The surface covered by this nanobody (VHH) is a patch of strands and neighboring loops, mixing aromatic, aliphatic and charged side chains, on the Replication-relaxation protein of Bacillales. The sequence shown may be a single domain of that protein. All structures are computer models, and every effect on binding is predicted from them rather than measured.

Target: MRSKISRMERQEQILLSLERFNFLTRSHIQRLHRLGGDRNAQKVLRQMEAYLHSFREGYDTVYYLNKSGREMIGAKKQVKRTLQTTHNLMRVDFFFHMGCPPHWFNERKVEIGGKVCVIPDALFFKDKQYNFLEVDNRQTMAENKAKVHKYRKMFESGVFQNDKNFGYFPTLHIVTVNKSRMKRFREICDGLPFQVYLIDEIK

Starting nanobody: EVQLVESGGGLVQAGGSLRLFCAASGFDLSKYEMAWLRQAPGKRREWVALIIGRVVLDYADSVKDRFTISRDNAKNTVSLQMNSLKPEDTAIYFCARLDPFNKILWGQGTQVTVSS

A model of the two together, with the target as the first chain:
């Protein structure tokens, strides 16, 4: 049984990954769930169409849960196709770029002393340390600067650097859309442990 | 022996409060990611709260602003303060030691029952 996952178990796993990431392309689902070749991935998703909304983006199809899909797994959050779709897909592309780390937390509140300090797009464990992710698609640079300022306040507090479980400040990974923004992020993040990526180079 | 032992469960009326404790023995819990999870009858075990060092990284949406995870490194304990309890909070609550590379260490659980 464990060497051959039932159709229902596979469908549930796919629905749960869509709840986790909001949007996934066929290519994402195929890779994440090891669905073999394109024909088998298309077959699996066709068998699940009663649970999914879909739309085309370039040469790929983007999926997200419909009402039936949410009910199947007890999910409450309704996801709609919005301007945030691209932001979510960029996060998934970065997740793959990092090698699909098993300890990856989307949009979890980081609280210190009972106060929420940041809500990173992801917190993840890779290369024996925790890391923060921020995805920038359409935010103003003023908004991005304010967000980085929150990370800078945490860095300056020393709470991570002085904690036995850390001993370092988690690296701030930033994914953005063009070289002009990348240059601005390098200026804004100066003095923090950070890395900046172009989405077109990590897809 | 390496183990986690939960305590503080019981019967409480809706709107009331309980504080759960998790005592670690055989290891220094301050070096580990610690969590509370719960399992209601007939349901899957779900995450409630997660703490690493002095940083709380996760609360389930259903318990946000009502539950508080904390740790006492001197006593080698993790606690869960549960306020404004609801009947849907009825579950067995488990303490867990997490490690990204190793098997999760579970406590035996403590029953929390919230009457309407």
């Amino acid at each position: 049984m464990r060497s051959k996952i039932s159709r229902m178990e596979r469908q549930e796993q796919i629905l749960l990954s869509l709840e986790r990431f909001n949007f996934l392309t066929r290519s994402h689902i195929q890779r994440l769930h090891r669905l073999g070749g394109d024909r088998n991935a298309q077959k699996v998703l066709r068998q699940m169409e009663a649970y999914l909304h879909s739309f085309r983006e370039g040469y790929d199809t983007v999926y997200y849960l419909n009402k039936s899909g949410r009910e199947m797994i007890g999910a409450k959050k309704q996801v709609k196709r919005t301007l945030q779709t691209t932001h979510n897909l960029m996060r998934v592309d970065f997740f793959f770029h990092m090698g699909c780390p098993p300890h990856w937390f989307n949009e979890r509140k980081v609280e210190i002393g009972g106060k929420v300090c940041v809500i990173p797009d992801a917190l993840f464990f890779k290369d024996k340390q925790y890391n923060f992710l921020e995805v920038d698609n359409r935010q103003t640079m003023a908004e991005n600067k304010a967000k980085v300022h929150k990370y800078r306040k945490m860095f300056e507090s020393g709470v991570f650097q002085n904690d036995k479980n850390f001993g370092y400040f988690p690296t701030l990974h930033i994914v953005t859309v063009n070289k002009s923004r990348m240059k601005r992020f390098r200026e804004i993040c100066d003095g923090l442990p950070f890395q900046v990526y172009l989405i077109d180079e990590i897809k | 022996e390496v183990q986690l032992v939960e305590s503080g469960g019981g019967l409480v009326q809706a709107g009331g409060s309980l504080r759960l404790f998790c005592a670690a023995s055989g290891f220094d819990l301050s070096k580990y990611e610690m969590a509370w999870l719960r399992q209601a009858p007939g349901k899957r075990r779900e995450w409630v709260a997660l703490i690493i060092g002095r940083v709380v990284l996760d609360y389930a949406d259903s318990v946000k602003d009502r539950f508080t995870i904390s740790r006492d490194n001197a006593k080698n304990t993790v606690s869960l303060q549960m306020n404004s309890l609801k009947p849907e909070d009825t579950a067995i609550y488990f303490c867990a030691r997490l490690d990204p590379f190793n098997k999760i260490l579970w406590g035996q659980g403590t029953q929390v029952t919230v009457s309407s």

Numbering is sequential along each chain and follows no antibody scheme. At the start, the binder's CDR1 hydrogen-bonds to target Tyr130 and Asn165, CDR2 reaches from target Arg108 and Glu111 to Phe160 and Phe166, and CDR3 rests on target His103 and Phe125. Every edit is in the binder. Each mutant is made from, and compared with, the best design so far, called the parent.

## Mutant 1: position 53

The CDR2 edit p.Gly53Asp is predicted to impair binding. The parent's glycine only grazes target Asp163 and Asn165. The aspartate instead forms a salt bridge with target Arg20, in a different binding pose. A plausible inference is that the original site accommodates a side chain poorly, especially an acidic one near target Asp163. The starting design remains the parent.

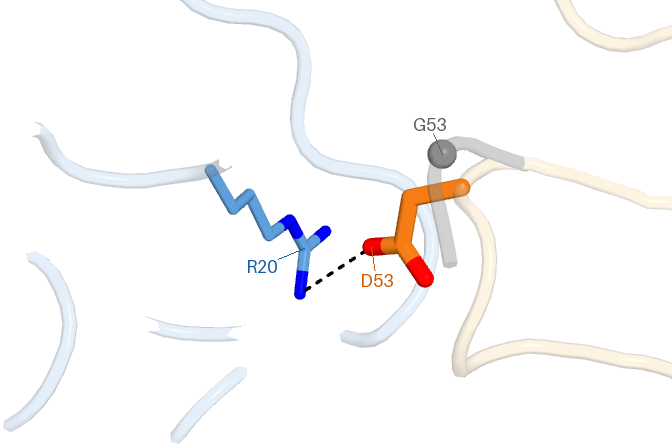
The edit p.Gly53Asp near target Arg20, with the old binder laid onto the new pose, the old side chain gray, the new one orange and target residues blue. Here and below, any dashes link polar atoms that lie close in one sampled model; the text follows the consensus of the predictions, so the two can differ.

## Mutant 2: positions 50 and 52

Together, p.Leu50Tyr and p.Ile52Leu in CDR2 are predicted to improve binding. Binder Leu50 has no consistent partner, whereas the tyrosine lies against target Arg108, a side chain that stacks well with aromatic rings. Binder Leu52 meets target Tyr130, Asn165 and Phe166 just as the isoleucine does, and binder Glu33 gains close contact with target Tyr130. This comparison cannot divide the credit between the edits. Both are carried forward.

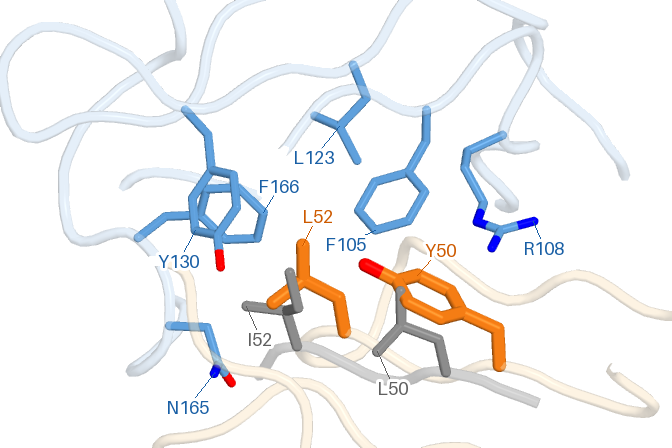
The edits p.Leu50Tyr and p.Ile52Leu among target Phe105, Arg108, Leu123, Tyr130, Asn165 and Phe166.

## Mutant 3: position 53

With p.Gly53Ser, binding is predicted to be severely impaired. The parent's glycine makes a backbone hydrogen bond to target Asn165, but the mutant cannot be placed reliably on the target. Since both serine and aspartate fare poorly, this part of CDR2 may need the compactness or backbone freedom of glycine, which is retained.

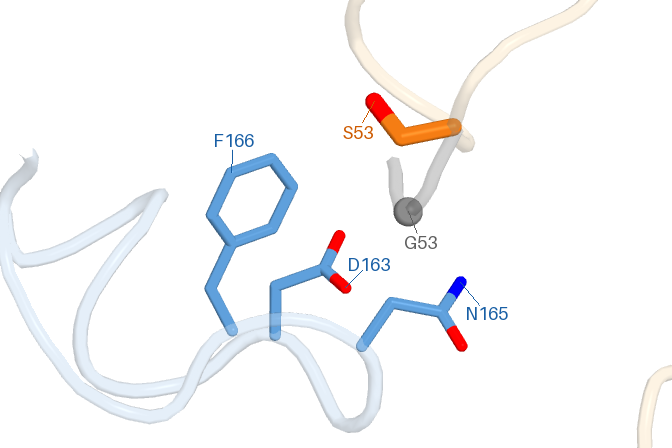
The edit p.Gly53Ser beside target Asp163, Asn165 and Phe166.

## Mutant 4: position 50

The edit p.Tyr50Ile is predicted to impair binding greatly. The parent's tyrosine rests against target Arg108, and with isoleucine the model finds no dependable binding arrangement. A shorter, branched side chain presumably cannot replace the ring's flat surface and reach. The parent is unchanged.

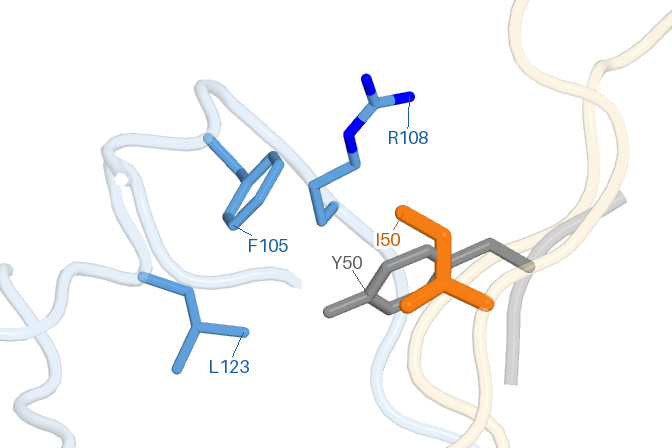
The edit p.Tyr50Ile near target Phe105, Arg108 and Leu123.

## Mutant 5: position 52

For p.Leu52Met, the prediction is a large impairment of binding. The parent's leucine nestles against target Tyr130, Asn165 and Phe166, while the mutant's position on the target is uncertain. Methionine is also hydrophobic, so its longer, more flexible shape may be the difficulty. Leucine stays.

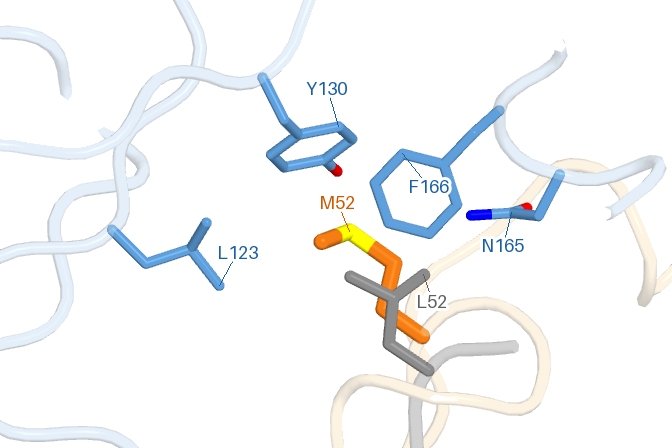
The edit p.Leu52Met among target Leu123, Tyr130, Asn165 and Phe166.

## Mutant 6: position 57

The CDR2 edit p.Leu57Ile is predicted to improve binding. Both residues form a backbone-to-backbone hydrogen bond with target Lys109 and lean on target Glu111. Next door, binder Asp58 gives up a salt bridge with target Arg108 and gains a hydrogen bond to the backbone of target Lys109. Beta-branched residues favor extended backbones, so isoleucine may steady the pairing of the two chains. This mutant becomes the parent.

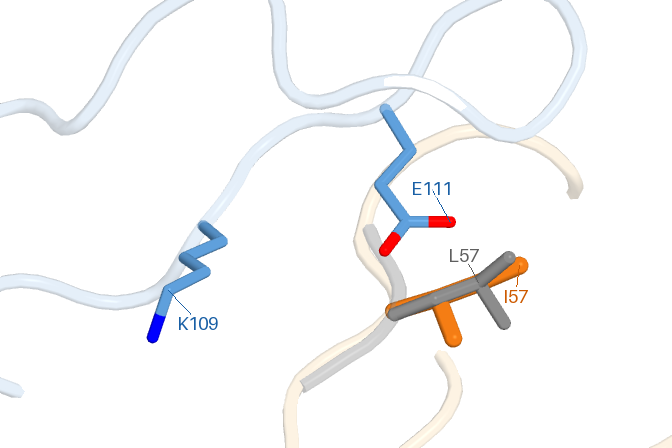
The edit p.Leu57Ile alongside target Lys109 and Glu111.

## Mutant 7: positions 100 and 101

Combining p.Pro100Tyr and p.Phe101Val in CDR3 is predicted to impair binding severely. In the parent, the proline sits on target His103 and Phe125, and the phenylalanine also contacts target Phe125. The mutant yields no trustworthy complex. Losing the proline's rigidity, the aromatic contact or both could be responsible. Neither edit is kept.

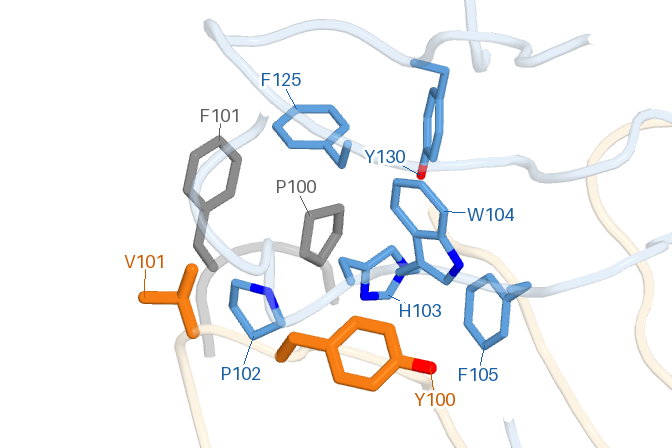
The edits p.Pro100Tyr and p.Phe101Val near target His103, Phe105, Phe125 and Tyr130, with the mutant laid onto the parent's pose.

## Mutant 8: position 57

Binding is predicted to be greatly impaired by p.Ile57Ala. The parent's isoleucine pairs with the backbone of target Lys109 and touches target Glu111, but the mutant has no well-defined placement. Alanine could in principle make the same hydrogen bond, which suggests that the bulk and strand preference of the side chain help support it. Isoleucine is retained.

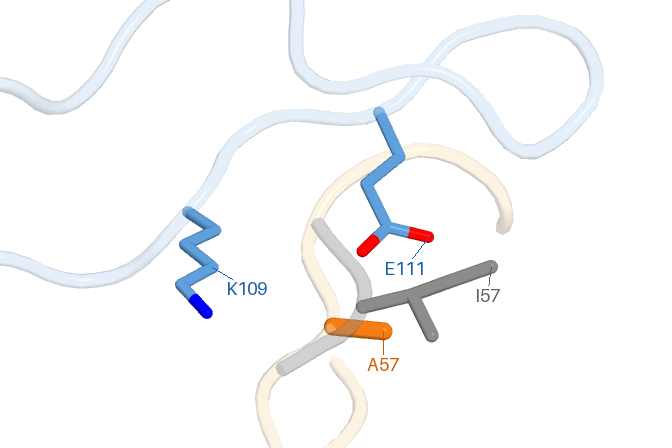
The edit p.Ile57Ala alongside target Lys109 and Glu111.

## Mutant 9: position 52

Made now in the parent carrying Ile57, p.Leu52Met is again predicted to impair binding severely. Leucine contacts target Tyr130, Asn165 and Phe166, and methionine once more leaves the binding mode unresolved. The same result in two backgrounds strengthens the inference that shape matters here. The parent stands.

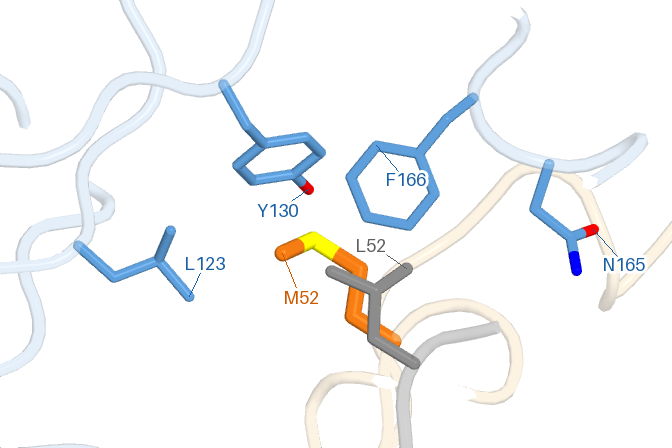
The edit p.Leu52Met with target Leu123, Tyr130, Asn165 and Phe166.

## Mutant 10: position 56

The CDR2 edit p.Val56Ile is predicted to improve binding. Valine only skims target Arg108, Lys109, Val110, Leu123, Phe160 and Phe166. Isoleucine, one carbon larger, settles against target Leu123, Phe132, Phe160 and Phe166. It appears to fill a hydrophobic pocket that valine leaves partly empty, while preserving beta-branching. Elsewhere, binder framework residue Arg44 gains contact with target Ile73. The edit is carried forward.

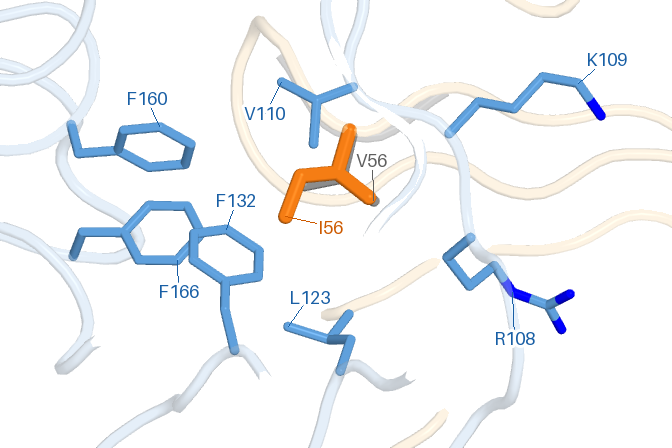
The edit p.Val56Ile among target Val110, Leu123, Phe132, Phe160 and Phe166.

## Mutant 11: position 52

The edit p.Leu52Ile, which restores the starting residue, is predicted to impair binding greatly. Both isomers contact target Tyr130, Asn165 and Phe166. However, binder Ser30 loses its backbone hydrogen bond to target Asn165, and binder Arg44 leaves target Ile73. Binder Val55 trades target Val110 for Phe166, while binder Ile56 picks up target Val110. Branching nearer the backbone may nudge the loops out of place, though these shifts hardly explain so large an effect. Leucine matters in its own right in this parent and is kept.

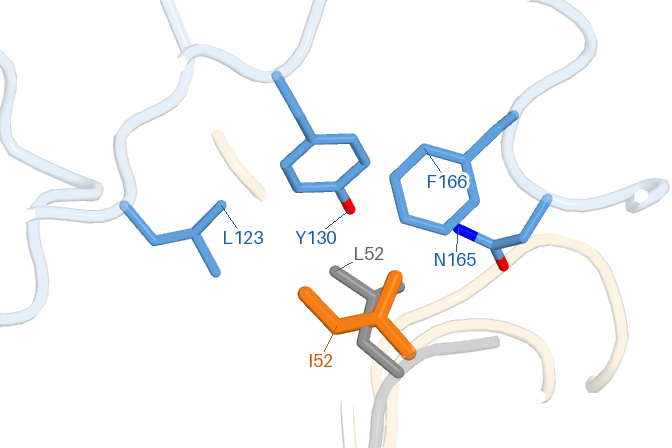
The edit p.Leu52Ile among target Leu123, Tyr130, Asn165 and Phe166.

## Mutant 12: position 100

On its own, p.Pro100Tyr is predicted to cause a large impairment of binding. Proline contacts target His103 and Phe125, whereas tyrosine contacts target Phe125 and Tyr130. Binder Asp99 gains a backbone hydrogen bond to target His103, and binder Asp58 regains its salt bridge with target Arg108. Yet binder Lys31 loses its backbone hydrogen bond to target Asn165, and binder Val55 comes away from target Val110 and Ile112. The bulkier ring may disturb the seating of the other loops. Proline stays, and the separate effect of p.Phe101Val remains unknown.

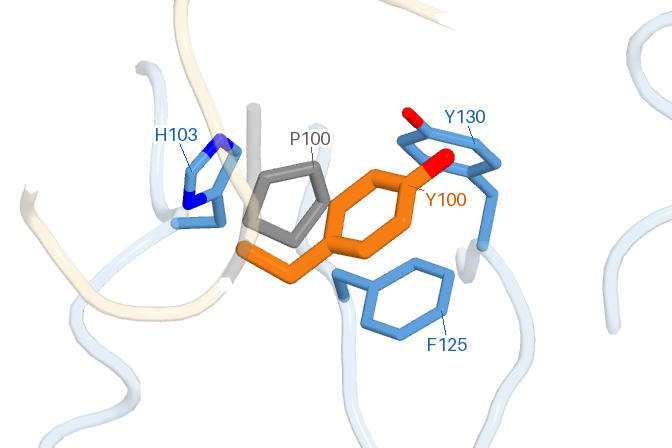
The edit p.Pro100Tyr near target His103, Phe125 and Tyr130.

## Mutant 13: position 54

In CDR2, p.Arg54Ile is predicted to impair binding severely. The backbone hydrogen bond to target Asp163 persists, but binder Val55 exchanges target Val110 and Ile112 for Phe166, and binder Tyr50 loses target Phe105. Arginine may suit the acidic surroundings and the loop's shape better than isoleucine does. It forms no salt bridge in this parent, however, so its own contacts do not explain the result. The edit is dropped.

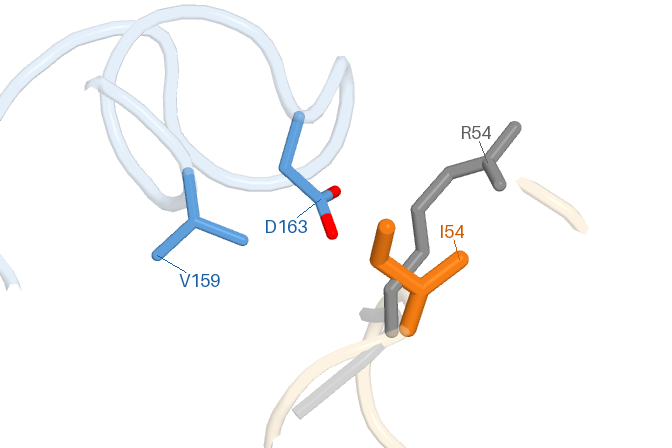
The edit p.Arg54Ile beside target Val159 and Asp163.

## Mutant 14: position 50

Returning to the starting residue with p.Tyr50Leu is predicted to impair binding greatly. Tyrosine contacts target Phe105 and Arg108 in this parent, while leucine reaches only the arginine. Binder Glu33 loses its hydrogen bonds to target His103 and Tyr130, along with its close fit against the histidine, and forms a salt bridge with target Arg108. Binder Ile56 also touches that arginine, and binder Lys64 lies near the like-charged target Lys109. The ring thus seems to organize its polar neighbors as well as supply contact. Tyrosine is retained.

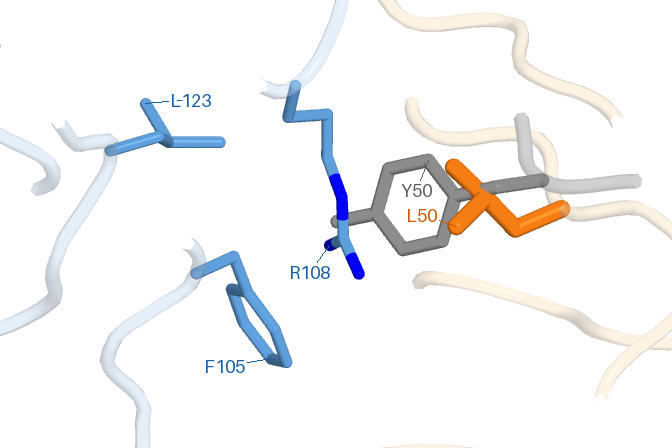
The edit p.Tyr50Leu near target Phe105, Arg108 and Leu123.

## Mutant 15: position 55

For the CDR2 edit p.Val55Trp, binding is predicted to be impaired. Like valine, tryptophan pairs with the backbone of target Glu111 and contacts target Ile112, Val159 and Phe160. It adds a hydrogen bond to the backbone of target Val159 but loses target Val110, and binder Arg44 parts from target Ile73. The large indole may shift the binder enough to outweigh the new bond. Valine is kept.

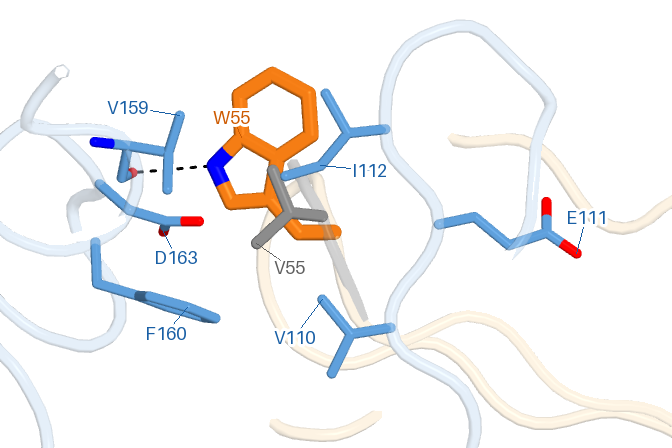
The edit p.Val55Trp among target Val110, Glu111, Ile112, Val159 and Phe160.

## What the target favors

The best design overall is mutant 10, carrying p.Leu50Tyr, p.Ile52Leu, p.Val56Ile and p.Leu57Ile. It is predicted to bind far better than the starting nanobody, and its interface is modelled with confidence.

Final nanobody: EVQLVESGGGLVQAGGSLRLFCAASGFDLSKYEMAWLRQAPGKRREWVAYILGRVIIDYADSVKDRFTISRDNAKNTVSLQMNSLKPEDTAIYFCARLDPFNKILWGQGTQVTVSS

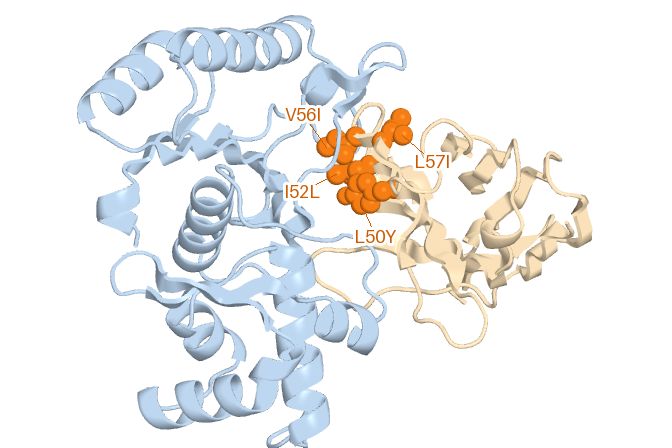
The whole final complex, with the target pale blue, the binder pale orange and the side chains that differ from the start as orange spheres.

The predictions favor an interface carried by a closely fitted CDR2. Binder position 50 does best with an aromatic tyrosine against target Phe105 and Arg108, and position 52 with leucine against target Tyr130, Asn165 and Phe166. Binder Gly53 and Arg54 hold target Asn165 and Asp163 through the backbone. Positions 55 to 57 favor beta-branched hydrophobic residues: binder Val55 and Ile57 pair with the backbone of target Glu111 and Lys109, while binder Ile56 fills the pocket lined by target Leu123, Phe132, Phe160 and Phe166.

In CDR3, a compact proline at 100 is favored against target His103 and Phe125. Binder Glu33 hydrogen-bonds to target His103 and Tyr130, and binder Arg44, Glu46 and Asp58 form salt bridges with target Glu19, Lys76 and Lys109, respectively, although none of these positions is edited.

The predictions argue against aliphatic residues at binder position 50, methionine or isoleucine at 52, serine or aspartate at 53, isoleucine at 54, alanine at 57, and large aromatic rings at 55 or 100. They favor precise side-chain shape and intact backbone hydrogen bonds over a new salt bridge or hydrogen bond gained at the expense of the surrounding fit.